Student: The target is dUTP pyrophosphatase from Halovenus.

Target sequence: MFKSGQFVADHLGELRETQVQPNGVDLTVDAVFEQTEPGRIGRDGKTVGERRELAPEDGYYSLPSGGYIVRYGEQITIPADHIGFLYPRSSLLRNSCMLDTAVWDAGYEGRGEGLLEVFHEIDIERGARIAQLVFADAAHVDSYDGSYQGENL

Starting minibinder: HLSDAQLQRIAERISEMAAVVELLSQQDPDEPPVTKEQVEELLFEFYRMKYGLSEDEQARLRAKIAAL

Folding the sequences together gives this model.
């Protein structure tokens, strides 16, 4: 069951009233990046390819079709015994864009990033609401504790 | 060219995401509400473009979505 939007909002920094929804909080675009060099993923290490931050014009990112990294504007804190999910707002989907969902574990703090896939060019204003963050209870705690309840409490 | 297992995984992702987007959109005063079926169609079209699905793959993907 998703928690209330106010519960989510209580774990974020300052928000505009329009960002708080009944079961989540809308996240905004703070920056858009385009990867310029390849990354490398090995068994023992990894590197993320270099990227450049795009500059908005008149407050808008004009994005041709392609893959981009979005940094959200909100500081996100995932409380104990919860996990966070991020979903695209339907306006992105209606404009042939996908923002890949992410799972954030309890204890995460930071501004998140996501992969934005653009199939048809779009203008996105810096600060526009493009995704919604929701929280759910962490089910894994119940499964773990069920094996030896009371033994370590 | 996608295997049957890959099409099944895409169908499952479409169905799960569409249910959540339906819920959130119906609660959002700044977004026109959408049904799960409308979102499934949007996501189907996205994946059709992303993978360049053949007519056969499209038919199989639609059948898998409908079965969920």
């Amino acid at each position: 069951m998703f928690k209330s939007g106010q519960f989510v909002a209580d774990h974020l920094g300052e928000l505009r009233e329009t960002q708080v929804q009944p079961n989540g909080v809308d996240l905004t675009v703070d920056a858009v990046f385009e990867q310029t060099e390849p990354g490398r993923i090995g068994r023992d290490g990894k590197t993320v390819g270099e990227r450049r931050e795009l500059a908005p014009e008149d407050g808008y990112y004009s994005l041709p079709s392609g893959g981009y990294i979005v940094r959200y504007g909100e500081q996100i804190t995932i409380p104990a015994d919860h996990i966070g999910f991020l979903y695209p707002r339907s306006s992105l989907l209606r404009n042939s864009c996908m923002l890949d969902t992410a799972v954030w574990d309890a204890g995460y703090e930071g501004r998140g990033e996501g992969l934005l896939e653009v199939f048809h060019e779009i203008d996105i204003e810096r600060g526009a609401r493009i995704a919604q963050l929701v929280f759910a209870d962490a089910a894994h705690v119940d499964s773990y504790d069920g094996s030896y309840q009371g033994e370590n409490l | 060219h996608l295997s049957d297992a890959q099409l099944q995984r895409i169908a499952e992702r479409i169905s799960e995401m569409a249910a959540v987007v339906e819920l959130l959109s119906q609660q959002d005063p700044d977004e026109p509400p959408v049904t799960k079926e409308q979102v499934e169609e949007l996501l189907f079209e996205f994946y059709r473009m992303k993978y360049g699905l053949s007519e056969d793959e499209q038919a199989r993907l639609r059948a898998k979505i409908a079965a969920l």

All structures and binding effects here are computed, not measured, and may be mistaken.

The first round swaps binder residue E31 for leucine, E31L. What does the glutamate touch?

Tutor: From a loop, it forms a salt bridge with target R89 and hydrogen bonds with S90 and S91. The variant is less likely to bind, by the model. Leucine only grazes the serines, and its hydrocarbon side chain presumably cannot satisfy this polar site.

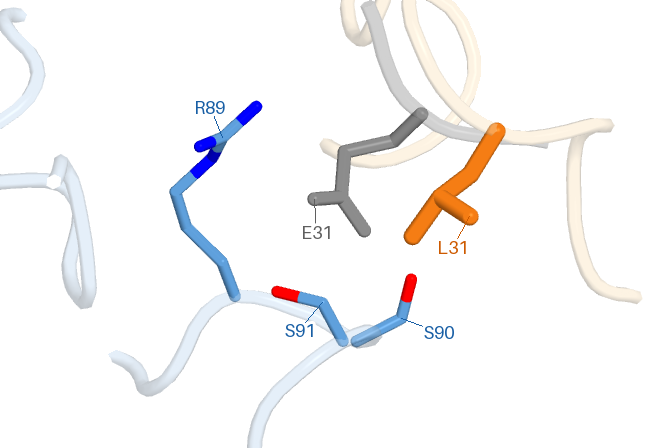
E31L near target R89, S90 and S91, with the old side chain gray, the new one orange and target residues blue. Dashes in these pictures mark polar contacts in a single prediction; some don't hold up in repeat predictions, and the text doesn't count them.

Student: What about V34I/L42I?

Tutor: V34, in the loop, rests on target S90, and L42, in helix 2, on L93 and R94. The model finds this pair more likely to bind, making it the current lead. I34 also reaches R94, I42 keeps both partners, and binder P33 gains a backbone hydrogen bond to R94. Closer packing there may help, though this round cannot divide the credit.

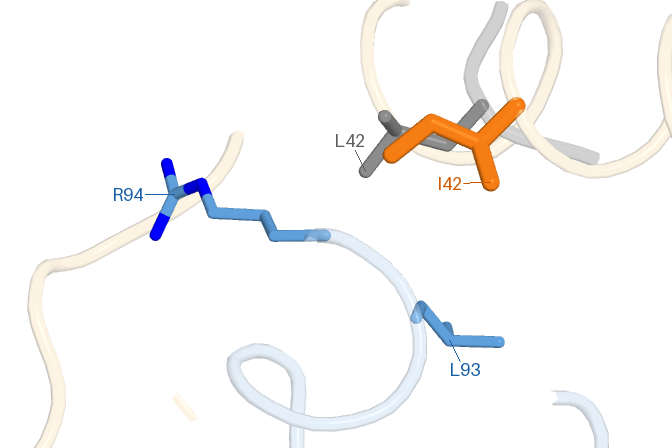
L42I beside target L93 and R94.

Student: And R13Q?

Tutor: R13, in helix 1, makes a salt bridge with target D100. Predicted binding is about unchanged, so the lead stands. Glutamine finds no lasting contact, suggesting the bridge contributes little.

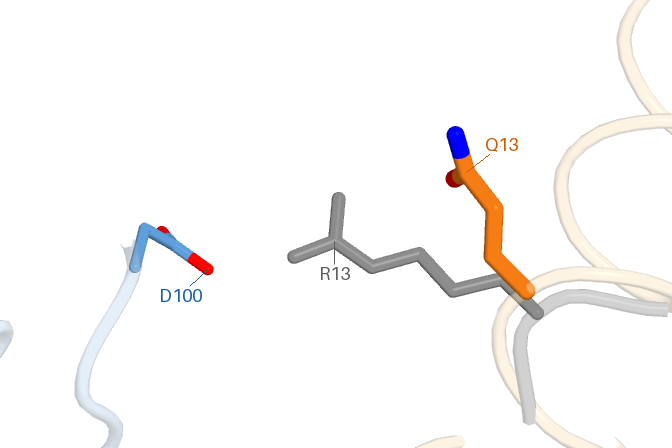
R13Q near target D100.

Student: How does D30N/P33E fare?

Tutor: In the loop, D30 pairs with target R129, and P33's backbone bonds to R94. By the model, binding becomes less likely. E33 keeps that bond, but neutral N30 only brushes R89 and R129, and binder P32 loses its backbone bond to R94. The missing charge is a suspect, although two things change at once.

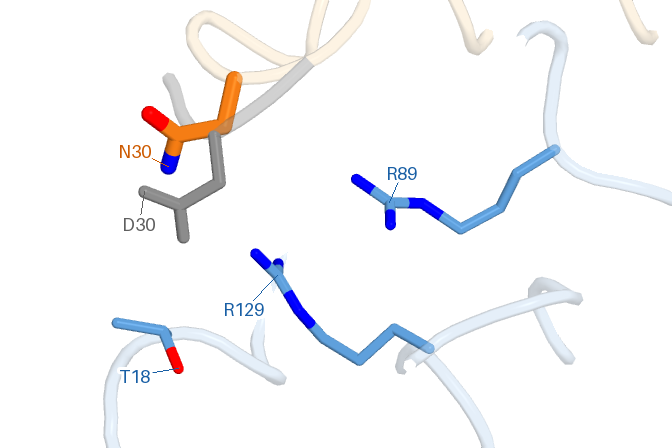
D30N with target T18, R89 and R129.

Student: What happens with F46L?

Tutor: F46, in helix 2, lies against target L93, S96, C97, M98 and F119. This design is more likely to bind, the model says, and becomes the current lead. Leucine keeps S96, M98 and F119, while binder K50 settles onto F119. The smaller hydrophobic side chain may fit better despite having fewer partners.

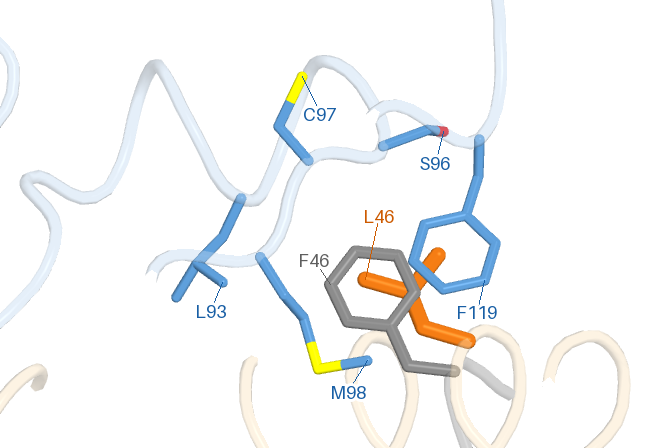
F46L among target L93, S96, C97, M98 and F119.

Student: And S25T?

Tutor: S25, in helix 1, scarcely reaches target S90. The model rates the swap more likely to bind, so it joins the current lead. Threonine packs against S90, its extra methyl group probably filling a small gap.

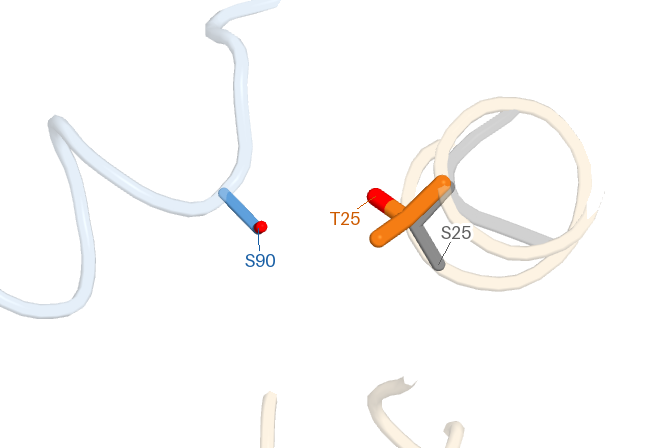
S25T beside target S90.

Student: What does D28G do?

Tutor: Loop residue D28 touches target Q21 and forms a salt bridge with R89, despite the like charge of target D26 nearby. The variant is far less likely to bind, by the model. Glycine hardly touches Q21 or P22, and although binder D30 picks up R89, V21 and T25 leave target S90. Losing the bridge while making the backbone more flexible probably unsettles the region.

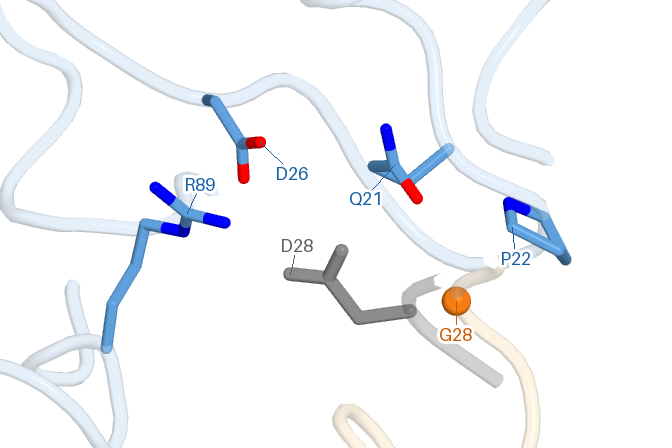
D28G near target Q21, P22, D26 and R89.

Student: How about M17F?

Tutor: M17, in helix 1, sits on target P88. Modelled binding becomes less likely. The ring adds Y87 and M98, but elsewhere binder E16 loses its hydrogen bond to Y87, V21 leaves S90, and L46 leaves M98. The rigid bulk seems to displace its neighbors.

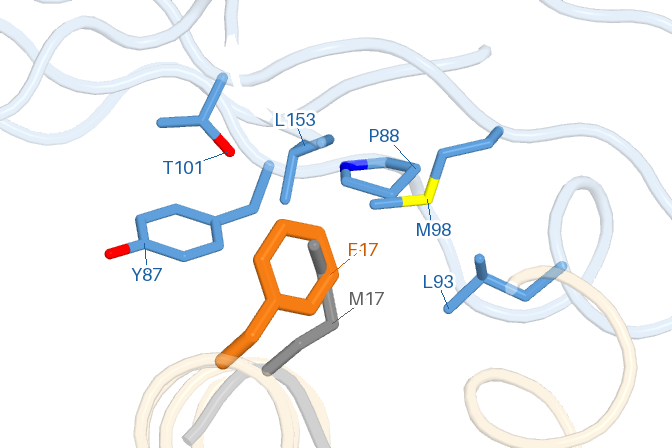
M17F with target residues including Y87, P88 and M98.

Student: And L24Q?

Tutor: L24, in helix 1, nestles against target Y87, Q132 and V134. The model judges this one less likely to bind. Glutamine hydrogen-bonds to Q132 but gives up Y87 and V134, and binder L23 comes off target F2. The polar bond apparently cannot replace leucine's hydrophobic fit.

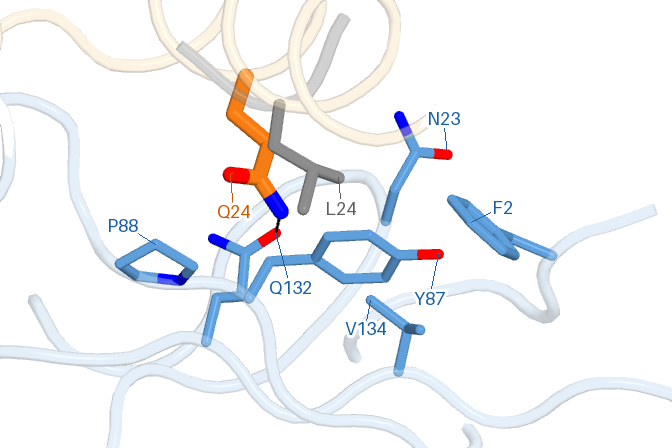
L24Q with target residues including Y87, Q132 and V134.

Student: What if I42L restores the original leucine?

Tutor: I42 contacts target L93 and R94. Binding is about as likely as before, by the model, and the lead keeps isoleucine. Leucine touches the same pair, and binder L43 regains L93. Either shape appears to serve, which points to V34I as the likelier source of the earlier gain.

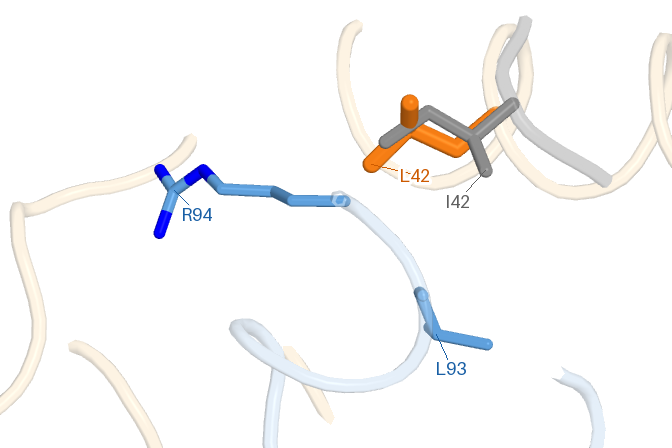
I42L beside target L93 and R94.

Student: What comes of D28S/L43M?

Tutor: D28 holds target R89 and touches Q21, while L43, in helix 2, only skims L93 and M98. The pair is predicted less likely to bind. Serine hydrogen-bonds to Q21, and methionine just grazes M98. As with glycine, the bridge from position 28 disappears and binder V21 and T25 leave S90. That implicates the aspartate's loss, though L43M may contribute.

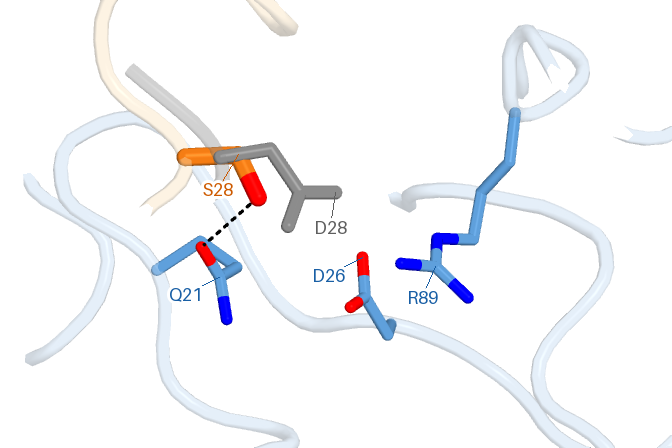
D28S near target Q21, D26 and R89.

Student: And P33E alone?

Tutor: P33 bonds to target R94 through its backbone. The model sees no real change, so proline stays. Glutamate keeps the bond, which needs no particular side chain. This makes D30N the more probable cause of the earlier pair's decline.

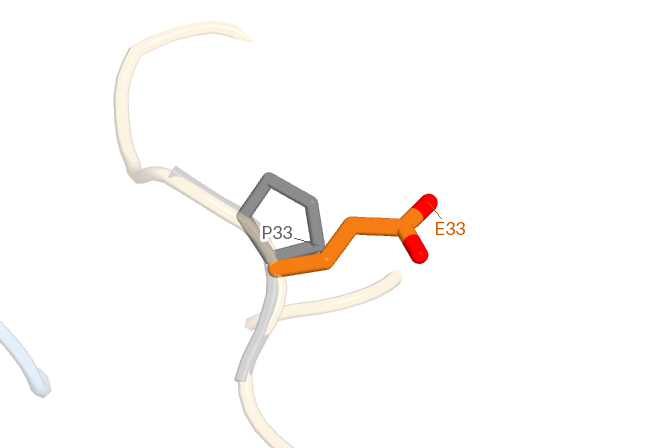
P33E, with no target residue close enough to be drawn.

Student: What about E16D/L24F?

Tutor: E16, in helix 1, hydrogen-bonds to target Y87, and L24 packs against Y87, Q132 and V134. Binding is far less likely, according to the model. The shorter aspartate has no steady partner. Phenylalanine trades Q132 for N23, while binder V20 and L23 lose target F2, and T25 loses S90. The ring may push the helix aside, but either swap could be responsible.

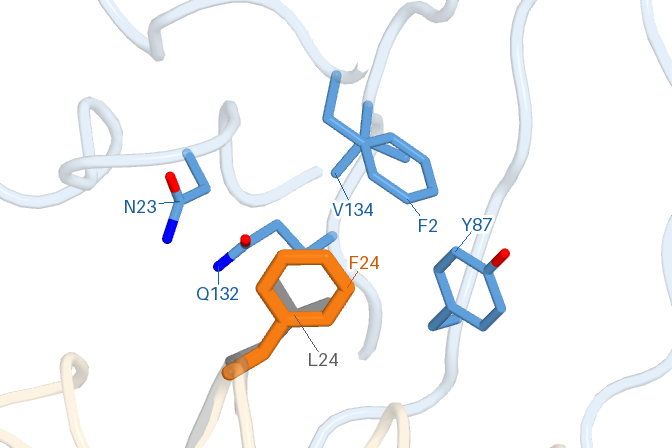
L24F with target F2, N23, Y87, Q132 and V134.

Student: And going back with L46F?

Tutor: L46 touches target S96, M98 and F119. The model makes the reversal less likely to bind. The ring recovers L93 and C97, but binder V21 loses S90, I42 loses R94, and Y47 loses M98. Again, extra bulk here seems to come at the expense of packing elsewhere.

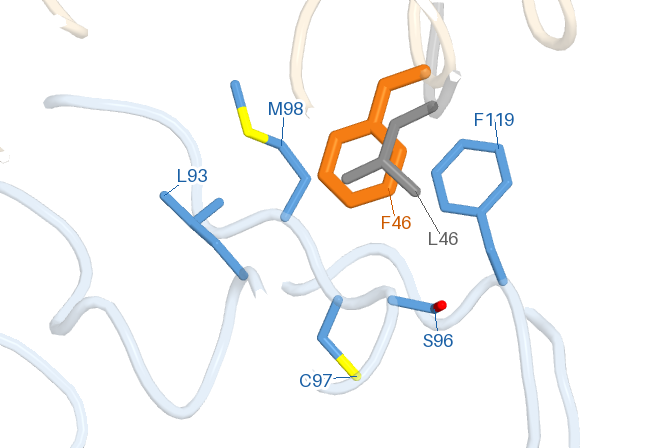
L46F among target L93, S96, C97, M98 and F119.

Student: How does E16L/L24F turn out?

Tutor: The starting contacts are again E16's bond to target Y87 and L24's packing on Y87, Q132 and V134. By the model, this design is far less likely to bind. L16 makes no stable contact. F24 touches F2, N23, Y87 and V134, while binder V20 and L23 again lose F2. Crowding by the ring would explain both pairs, but both also remove E16's bond, so the causes stay entangled.

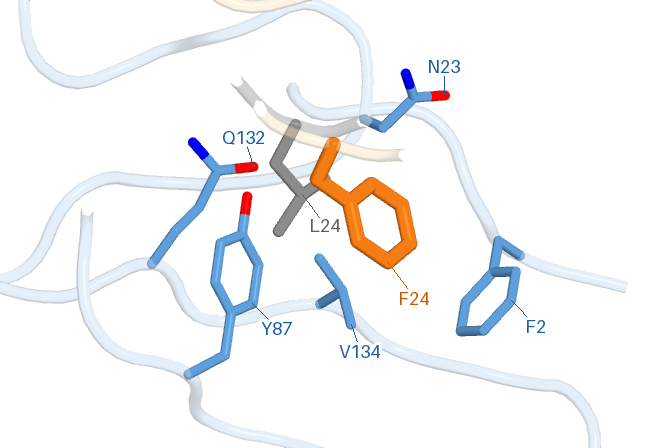
L24F with target F2, N23, Y87, Q132 and V134.

Student: And Q27N/L46F?

Tutor: Q27, in helix 1, touches target P22 and hydrogen-bonds to N23, while L46 sits on S96, M98 and F119. The prediction is that binding is less likely. The shorter asparagine keeps P22 but loses the bond. F46 adds L93 and C97, and binder Y47 again leaves M98. Since L46F is unfavorable alone, the effect of Q27N remains uncertain.

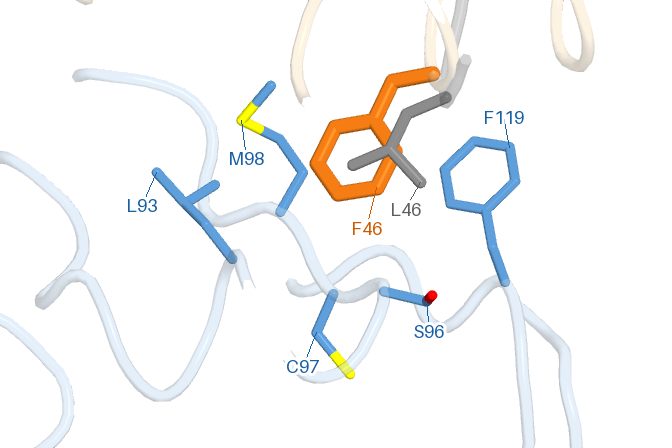
L46F among target L93, S96, C97, M98 and F119.

Student: Which design comes out best overall?

Tutor: The current lead, carrying S25T/V34I/L42I/F46L. It is far more likely to bind than the starting design, by the model, and its interface is predicted with confidence.

Final sequence: HLSDAQLQRIAERISEMAAVVELLTQQDPDEPPITKEQVEEILFELYRMKYGLSEDEQARLRAKIAAL

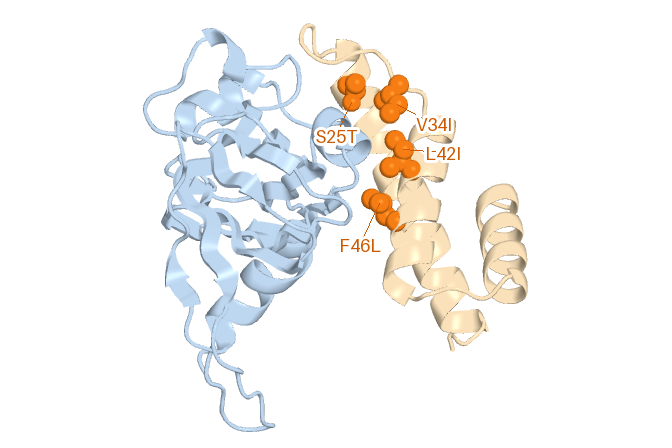
The final complex, with the target pale blue, the binder pale orange and side chains that differ from the start as orange spheres.

Student: So what does this target want from a binder?

Tutor: The predictions favor an acidic loop: D28 and E31 facing target R89, with E31 also bonding to S90 and S91, and probably D30 facing R129. Neutral replacements there all appear in designs with poorer predicted binding.

Around that loop, they favor moderately sized side chains that pack closely. Helix 1 uses M17 on target P88, L24 on Y87, Q132 and V134, and T25 on S90, with V20 and L23 covering F2. I34 reaches S90 and R94. In helix 2, isoleucine or leucine suits position 42, and leucine suits 46, against S96, M98 and F119. Positions 13 and 33 tolerate the swaps tried, while the hydrogen bonds from E16 and Q27 seem worth keeping, though neither is tested alone.

The predictions argue against glycine at 28, glutamine at 24, and phenylalanine at 17, 46 and probably 24. A larger side chain can touch more of this target while costing its neighbors their contacts.